A phenylalanine in a short loop marks the target site, on the small ribosomal subunit protein eS24 from Nitrososphaerota. Beside the loop run strands that carry leucine, isoleucine and valine side chains among charged ones. The binder is a nanobody of 116 residues, numbered sequentially along the chain and not by an antibody scheme. All structures and outcomes here reflect how a structure prediction model sees the interface, and none comes from an experiment.

Target sequence: MGIKMLEKLSESRNDVIGRSELILVADVDGGTPSRGETIKAVSELLKIDTNRLALVRIKPSFGSSKTLINVRVYDTPEALLIFEPRYRLIRQGLLEPKKEKGRAAS

Starting nanobody sequence: QVQLVESGGGLVRTGGSLRLSCAASGSSSPPIMWKWYRQAPGLQREWIATIYITGRVYYASSVEGRFTGSRENEETVYLYLNNLEPEDTAVYYCEVTYAENFDEYWGQGTQVTVSS

Predicted starting complex, target first:
């Protein structure tokens, strides 16, 4: 059980696409939590459904139990599906991979 | 281009105090986190304190109770060094972290010398 506490360090808002970008710091037992563990913890602690969250980056802090987390919160699941890069949606299980290897991303 | 300037170091007697400052400039947004480190000759760099943009501060056990970090404004933090001992002699470095990509930057450091 890795993440015990979250604190918001900053929030920036993009009203055009209905998204908030959050920077959080977490107290973590053991090593860096998995992306899945992190999304679940953020969802539970902030009371936001995982279908509105995108995990952008996790960075552990040297010599500390603290970990930095960059997460995006969309106002709706539709906005997440429209505006988040496909690779992140696939990584989070919100979109199924296609057999499109070799197609240029855009 | 981000620039960090540490200042406030100097020569002080055992039991003395200094105030170090770290000023970050050159970015369109403020840092989200500042860290203080120190390095004495021949030793590994040692983490001392972390100051978050919220004003919350955490300390290494070696300096807790003697050193105090504070946030002056969006670009500047202080580290108050109290009850200094010769073992505190080192170059003190400030590291900043920004929200974008969690990019990190370091200053050149400021020398603290504690004499008996």
């Amino acid at each position: 059980m890795g993440i015990k506490m979250l604190e918001k360090l900053s929030e920036s808002r993009n009203d055009v696409i209905g998204r908030s970008e959050l920077i959080l710091v977490a107290d973590v037992d053991g090593g860096t939590p998995s992306r899945g563990e992190t999304i679940k913890a953020v969802s539970e602690l902030l009371k936001i459904d995982t279908n509105r969250l995108a995990l952008v980056r996790i960075k552990p802090s040297f010599g500390s139990s603290k970990t930095l987390i960059n997460v995006r919160v969309y106002d709706t699941p539709e906005a997440l599906l429209i505006f988040e890069p496909r690779y992140r949606l696939i990584r989070q299980g919100l979109l199924e991979p296609k057999k499109e290897k070799g197609r240029a991303a855009s | 281009q981000v620039q960090l300037v540490e200042s406030g170091g100097g020569l002080v007697r055992t039991g003395g105090s200094l105030r170090l400052s770290c000023a970050a400039s050159g970015s369109s947004s403020p840092p989200i986190m500042w860290k203080w480190y120190r390095q004495a000759p021949g030793l590994q760099r040692e983490w001392i304190a972390t100051i978050y943009i919220t004003g919350r501060v955490y300390y290494a056990s070696s300096v807790e109770g003697r050193f105090t970090g504070s946030r002056e404004n969006e670009e500047t933090v202080y580290l108050y060094l109290n009850n200094l001992e010769p073992e505190d002699t080192a170059v003190y470095y400030c590291e900043v972290t920004y929200a974008e990509n969690f990019d990190e930057y370091w200053g050149q450091g400021t020398q603290v010398t504690v004499s008996s």

The loop phenylalanine is target Phe62. In the starting model, the nanobody's CDR1 reaches target Ser61 and Leu68, its CDR2 covers Glu7, Leu9, Val25 and Lys66, and its CDR3 lies over the region around Ile23, Arg57 and Lys59. Every mutation is made in the nanobody, and each variant is compared with the working design, the best one up to that point.

Mutating phenylalanine 102 to alanine in CDR3 is predicted to be very harmful. The original ring rests against target Ile23, Arg57, Lys59, Leu68, Ile69 and Asn70, while its backbone hydrogen-bonds to Lys59. With alanine, the model finds no reliable binding arrangement. A methyl group probably covers too little of this surface, which combines hydrophobic residues with the aliphatic stems of charged ones.

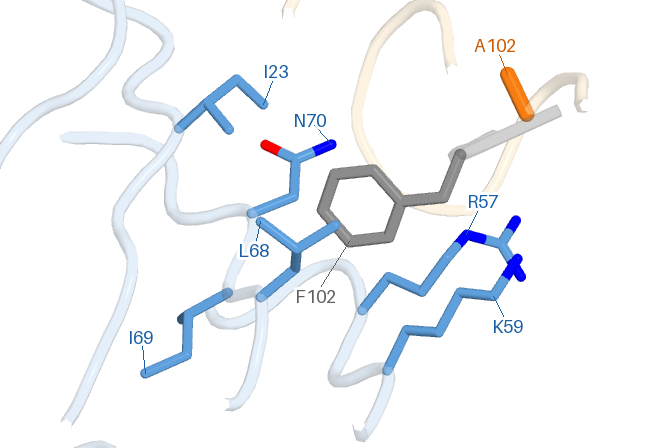
Phenylalanine 102 to alanine, laid onto the earlier design's pose, with the old side chain in gray, the new one in orange and target residues including Ile23, Lys59 and Leu68 in blue. These views use one predicted model apiece and draw its polar contacts as dashes; the description keeps to bonds found in a majority of the models.

Changing tyrosine 52 to leucine in CDR2 scores above the starting design. Tyrosine touches target Leu9 and Val25, whereas leucine keeps only Leu9. Elsewhere, binder Ile32 gains contact with Leu9, and framework Tyr37 now lies against target Phe62 and hydrogen-bonds to its backbone. The smaller aliphatic side chain may let the nanobody settle closer to the loop. This variant becomes the working design.

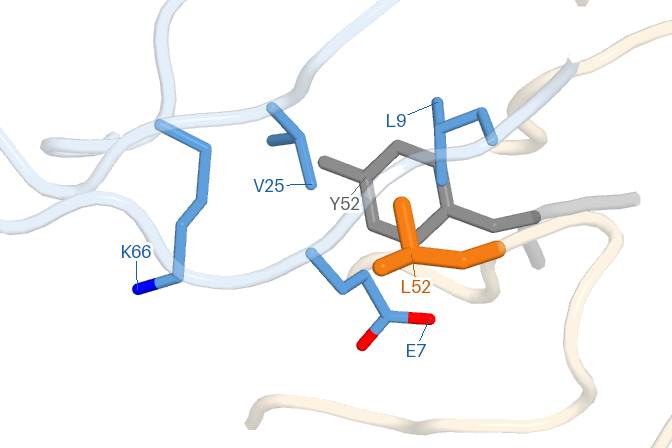
Tyrosine 52 to leucine, with target Glu7, Leu9, Val25 and Lys66.

Combining isoleucine 32 to aspartate with threonine 54 to arginine makes predicted binding much weaker. In the working design, Ile32 of CDR1 contacts target Leu9 and Leu68, and Thr54 of CDR2 touches Leu9 and hydrogen-bonds to Glu7. The variant cannot be placed with confidence. A carboxylate between leucines is likely to be costly, and arginine may be too long for its position, but the two effects cannot be separated.

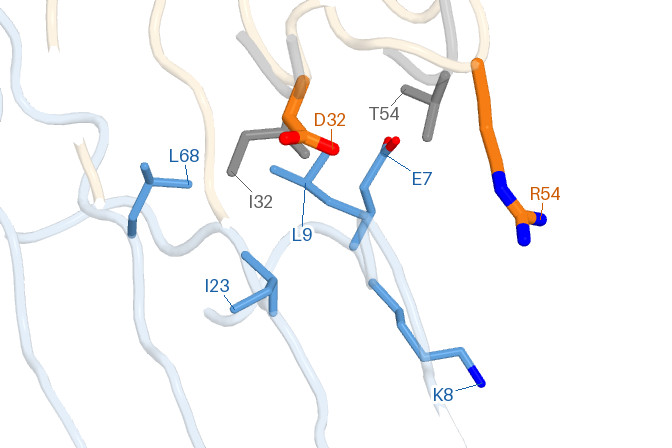
Isoleucine 32 to aspartate and threonine 54 to arginine, with target Glu7, Leu9, Ile23 and Leu68.

Replacing asparagine 101 with glycine in CDR3 is predicted to be harmless, though it brings no gain. Asparagine lies against target Arg57 and hydrogen-bonds to it, while glycine only grazes it. The asparagine side chain therefore appears dispensable. The working design stays as it is.

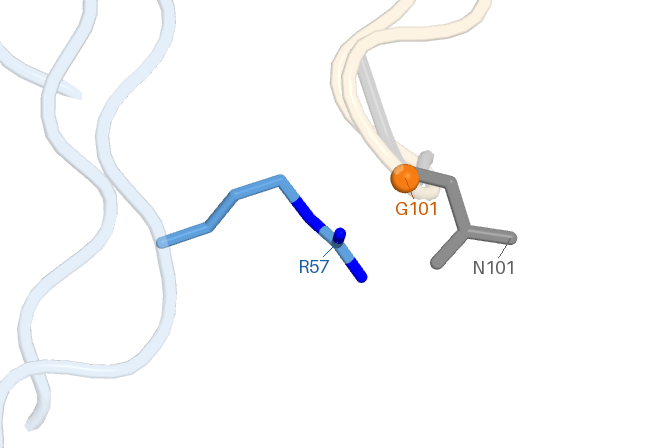
Asparagine 101 to glycine, with target Arg57.

The mutation of threonine 97 to phenylalanine in CDR3 is inferior by the score. Both side chains contact target Leu68, so the ring finds no new partner. Binder Lys35 and Tyr58 gain hydrogen bonds to target Ser64 and Glu7, respectively, but binder Tyr37 no longer packs against target Phe62, nor binder Glu104 against target Lys59. The added bulk seems to shift the interface at a cost that the new bonds do not repay.

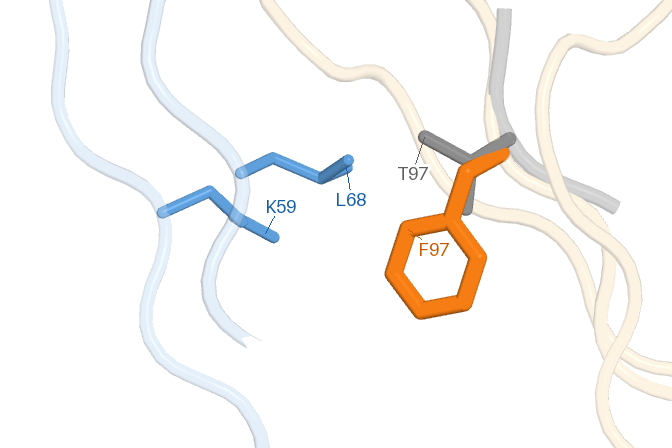
Threonine 97 to phenylalanine, with target Lys59 and Leu68.

Changing asparagine 101 to threonine is computed to be unfavorable. The hydrogen bond to target Arg57 disappears, and only a marginal contact remains. Glycine gives up the same interactions without penalty, so the contacts do not explain this result. One possibility is that a beta-branched residue suits the CDR3 backbone poorly here.

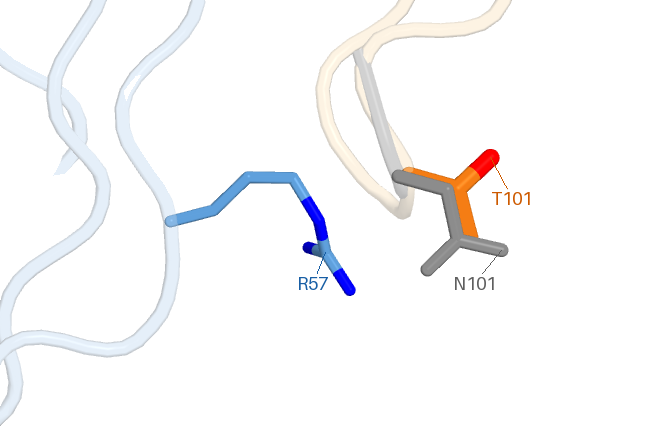
Asparagine 101 to threonine, with target Arg57.

A variant carrying leucine 52 to serine and phenylalanine 102 to tryptophan scores far below the working design. It alters both the CDR2 contact with target Leu9 and the broad CDR3 contact around Ile23 and Leu68, and no dependable pose emerges. Serine offers little hydrophobic surface and tryptophan may be too large, but either mutation could be responsible.

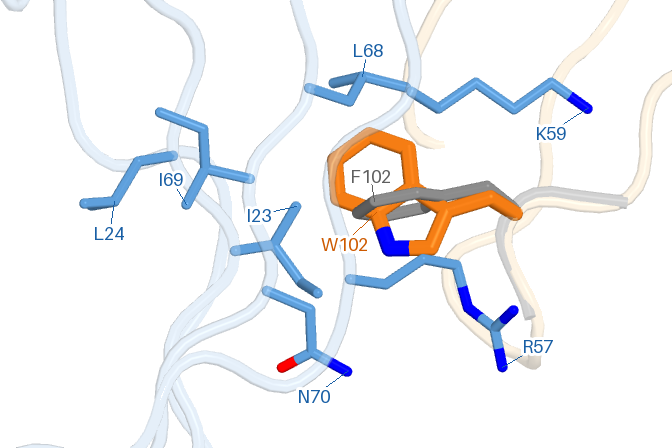
Phenylalanine 102 to tryptophan, laid onto the earlier design's pose, with target residues including Ile23, Arg57, Lys59 and Leu68.

With phenylalanine 102 to glycine, predicted binding is much weaker. Nothing replaces the ring over target Ile23, Leu68 and their neighbors, and the nanobody's placement becomes uncertain. As with alanine, lost hydrophobic coverage is the likely cause, perhaps compounded by a more flexible loop.

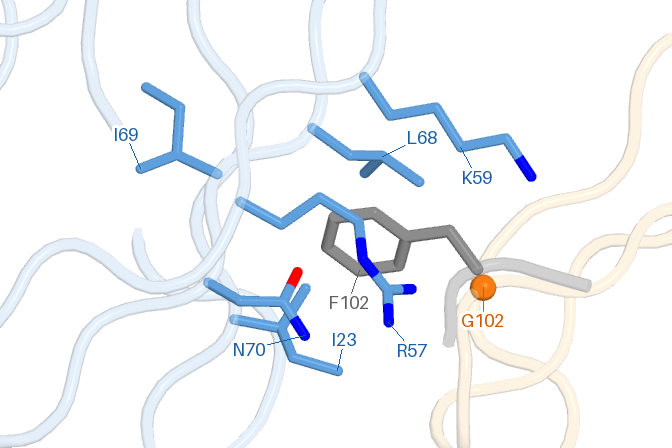
Phenylalanine 102 to glycine, with target residues including Ile23, Lys59, Leu68 and Asn70.

Mutating asparagine 101 to tyrosine leaves the score essentially unchanged. The ring lies against target Arg57 but does not reproduce the hydrogen bond. Since both glycine and tyrosine are accepted, side-chain size seems to matter little at this position. Asparagine is retained.

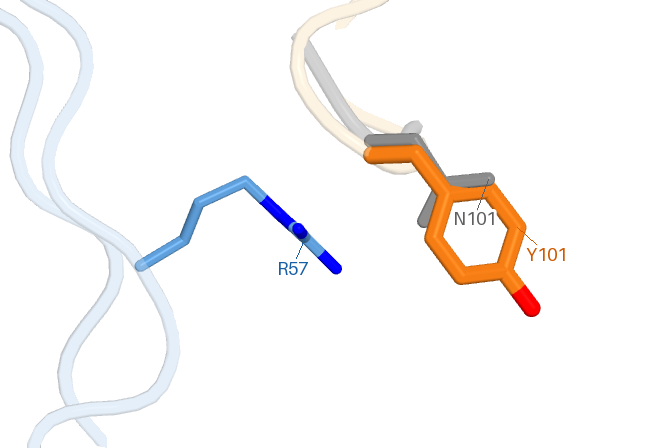
Asparagine 101 to tyrosine, with target Arg57.

The change of phenylalanine 102 to tyrosine is computed to be strongly unfavorable. Although it adds only a hydroxyl to the ring that sits among target Ile23, Leu68 and Asn70, the model no longer settles on a pose. The site may lack room for that group, or may bury it without a hydrogen-bonding partner.

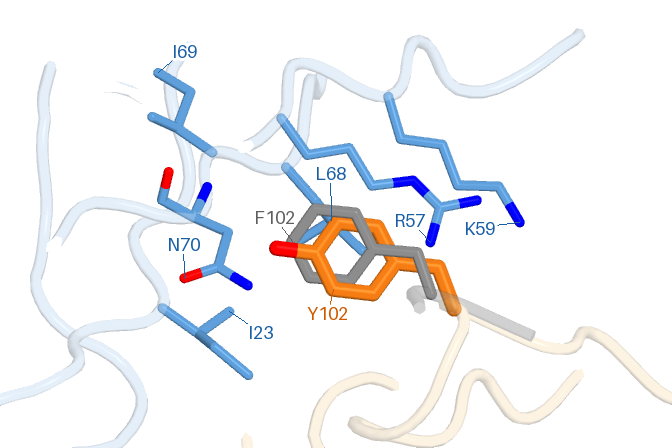
Phenylalanine 102 to tyrosine, with target residues including Ile23, Leu68, Ile69 and Asn70.

Changing threonine 54 to serine is predicted to be helpful. Serine keeps the hydrogen bond to target Glu7 but gives up the contact with Leu9, which binder Ile32 also loses. Lost contacts do not readily explain a gain, although they suggest that the hydroxyl is the useful part of this residue and the methyl group is unnecessary. Ser54 joins Leu52 in the working design.

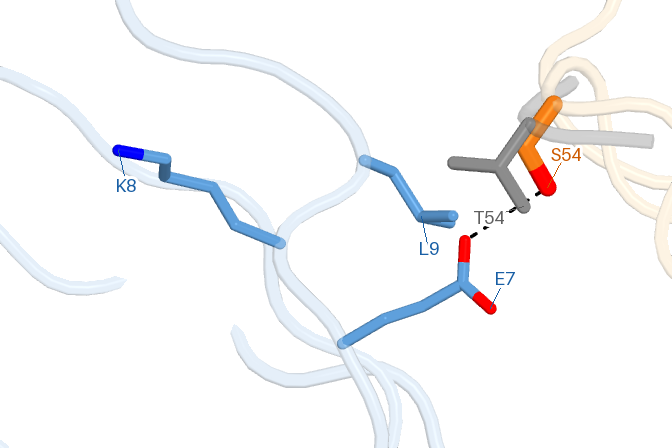
Threonine 54 to serine, with target Glu7, Lys8 and Leu9.

The variant with phenylalanine 102 to asparagine is far inferior by the score. A small polar amide replaces the ring over target Ile23 and Leu68, and no trustworthy complex is obtained. Although target Arg57, Lys59 and Asn70 are nearby, the position appears to need nonpolar surface more than hydrogen-bonding groups.

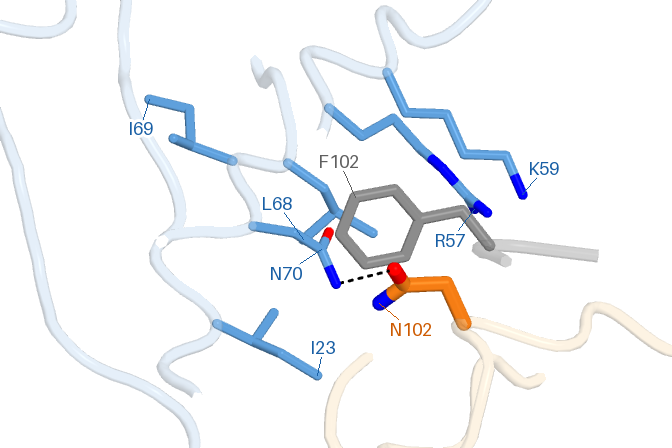
Phenylalanine 102 to asparagine, with target residues including Ile23, Arg57, Leu68 and Asn70.

Mutating threonine 50 to arginine in CDR2 is predicted to be very harmful. Threonine only brushes target Ser64, and with arginine the binding arrangement is left unresolved. A light contact need not mean spare room: the long side chain may crowd the target loop, and it would bring positive charge near target Lys66.

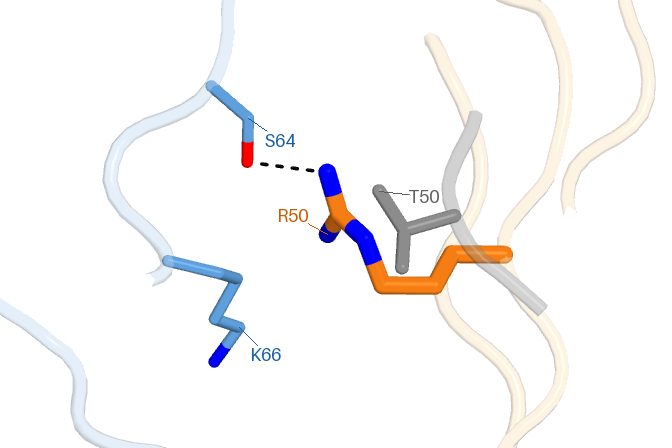
Threonine 50 to arginine, with target Ser64 and Lys66.

The mutation of leucine 52 to histidine scores far below the working design. Leucine now touches target Glu7 and Leu9, whereas histidine touches Leu9 and Val25, as the original tyrosine does. Binder Tyr37 loses both its packing and its hydrogen bond with target Phe62, and binder Lys35 no longer rests on target Ser61. The parallel with tyrosine suggests that a polar ring here holds the nanobody in a position less suited to gripping the loop.

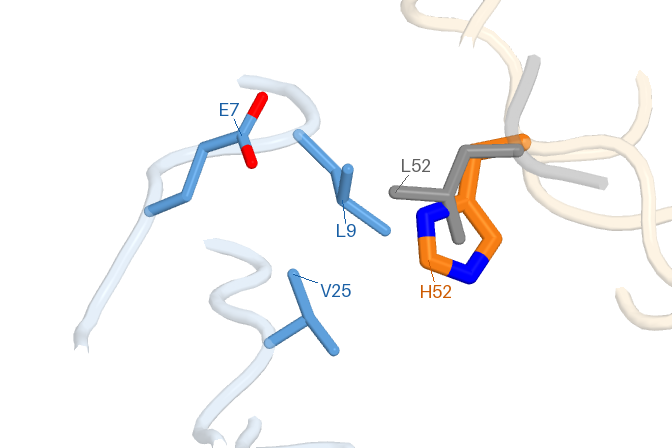
Leucine 52 to histidine, with target Glu7, Leu9 and Val25.

Phenylalanine 102 to tyrosine, now made with Ser54 present, again gives much weaker predicted binding. The contacts around target Ile23 and Leu68 once more give way to an uncertain pose. The apparent intolerance of the hydroxyl thus holds with either residue at binder position 54.

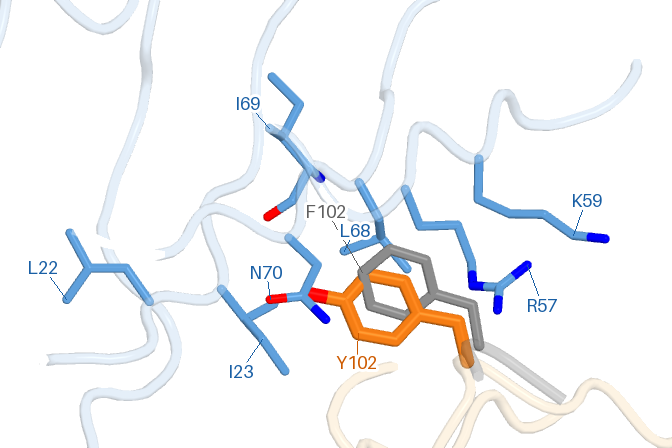
Phenylalanine 102 to tyrosine, laid onto the earlier design's pose, with target residues including Leu22, Ile23, Leu68 and Asn70.

Changing tyrosine 58 to tryptophan in CDR2 is computed to be neutral. Either ring lies against target Leu6 and Lys66. Nearby, binder Ile32 regains target Leu9, and binder Leu52 exchanges target Glu7 for Val25. The larger aromatic seems to do the same job as the smaller one, and tyrosine stays in the working design.

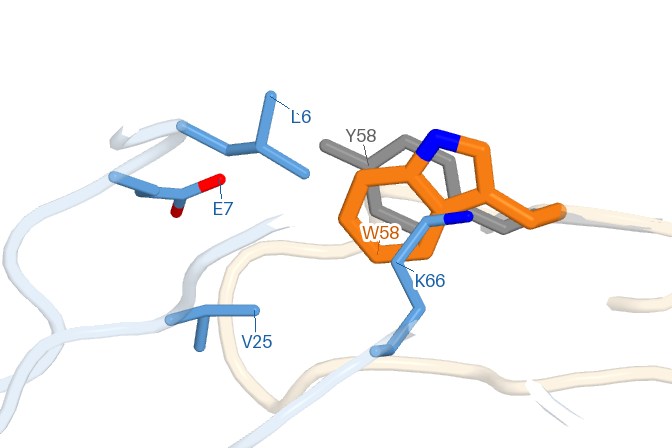
Tyrosine 58 to tryptophan, with target Leu6, Glu7, Val25 and Lys66.

Changing tyrosine 58 to lysine is computed to be strongly unfavorable. Lysine keeps the contact with target Lys66 but loses Leu6. Other contacts rearrange: binder Ala99 gains target Ile23 as binder Ile32 leaves it, and binder Lys35 stops packing against target Ser61. An aromatic face can lie along the stem of Lys66, whereas a second lysine offers less surface and probably adds charge repulsion.

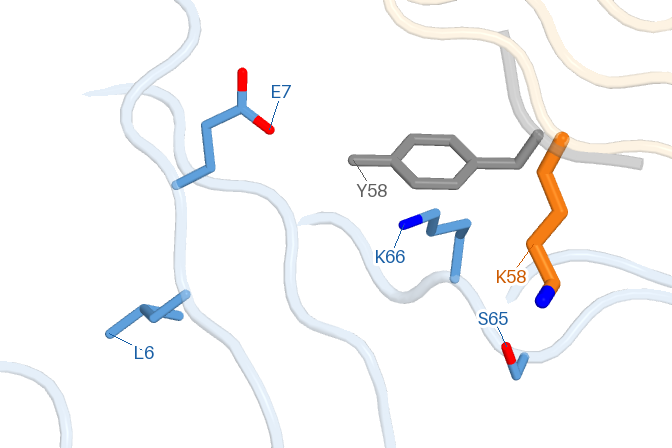
Tyrosine 58 to lysine, with target Leu6, Glu7, Ser65 and Lys66.

The pairing of isoleucine 32 to valine with phenylalanine 102 to leucine is superior by the score. Leu102 keeps the ring's contacts with target Ile23, Arg57, Lys59, Leu68 and Asn70, loses Ile69, and makes a backbone hydrogen bond to Lys59. Val32 touches target Leu9 and Ile23, where isoleucine touches Ile23 and Leu68. Framework Arg45 also reaches target Phe62, while binder Tyr58 leaves target Leu6. Two somewhat smaller hydrophobic residues may seat the nanobody better, but neither can be credited alone. Both enter the working design.

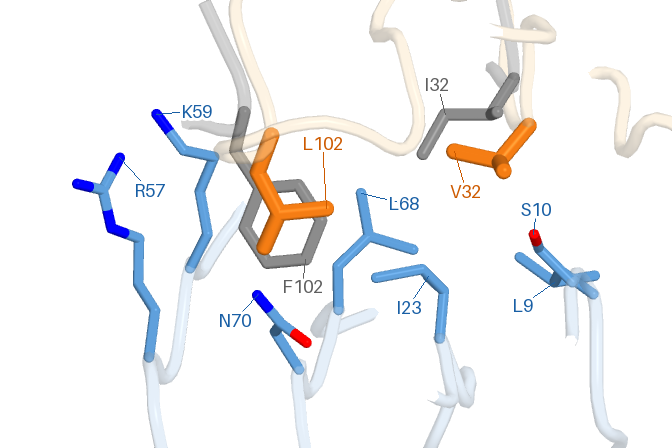
Isoleucine 32 to valine and phenylalanine 102 to leucine, with target residues including Leu9, Ile23, Lys59 and Leu68.

Combining threonine 50 to tyrosine with alanine 99 to phenylalanine in CDR3 scores far below the working design. Both original residues barely reach the target. Tyr50 now hydrogen-bonds to target Ser61 and Ser64 and lies against Ser64 and Lys66, while Phe99 spreads over target Ser10, Glu11, Ser12, Glu21 and Ile23. However, binder Val32 loses target Leu9, binder Lys35 stops packing on target Ser61, and binder Tyr37 loses its hydrogen bond to target Phe62. The added bulk may displace more valuable contacts, though the share of each mutation is unknown.

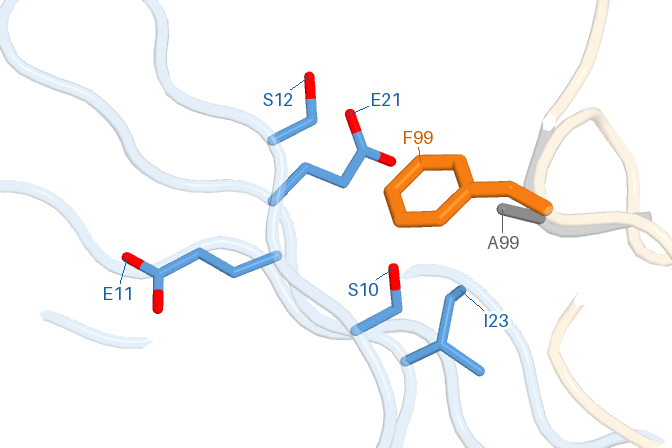
Alanine 99 to phenylalanine, with target Ser10, Glu11, Ser12, Glu21 and Ile23.

The best design overall carries Val32, Leu52, Ser54 and Leu102. It scores far above the starting nanobody, and its interface is predicted with confidence.

Final nanobody sequence: QVQLVESGGGLVRTGGSLRLSCAASGSSSPPVMWKWYRQAPGLQREWIATILISGRVYYASSVEGRFTGSRENEETVYLYLNNLEPEDTAVYYCEVTYAENLDEYWGQGTQVTVSS

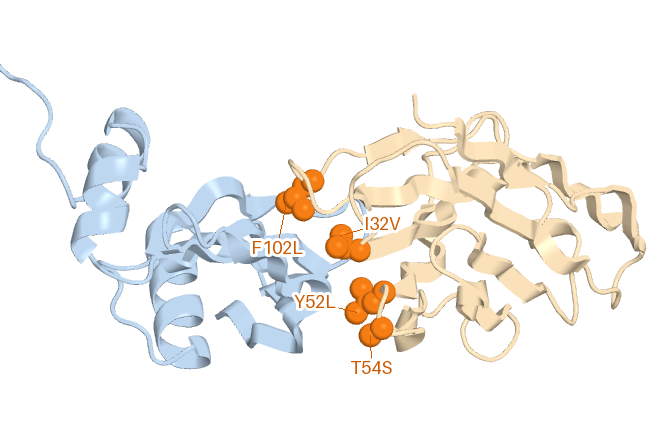
The final complex, with the target in pale blue, the binder in pale orange and the side chains that differ from the start as orange spheres.

Against this target, the predictions favor moderately sized hydrophobic side chains over the strand surface. Binder position 102 needs leucine or phenylalanine to cover target Ile23, Leu68 and the stems of Arg57 and Lys59. Target Leu9 is best met by leucine at binder position 52, with valine or isoleucine at 32. Target Glu7 suits a small hydroxyl at binder position 54, alongside a salt bridge from binder Arg56, and target Lys66 suits an aromatic ring at 58. The best model also pairs binder Glu104 with target Lys59 and holds the Phe62 loop with binder Lys35, Tyr37, Arg45 and Trp47, although these residues are not themselves varied.

The predictions disfavor very small or hydroxyl-bearing residues and asparagine at binder position 102, polar rings at 52, lysine at 58, threonine at the otherwise tolerant 101, and added bulk at 50 or 97. Above all, they disfavor new contacts that come at the expense of the hold on target Phe62.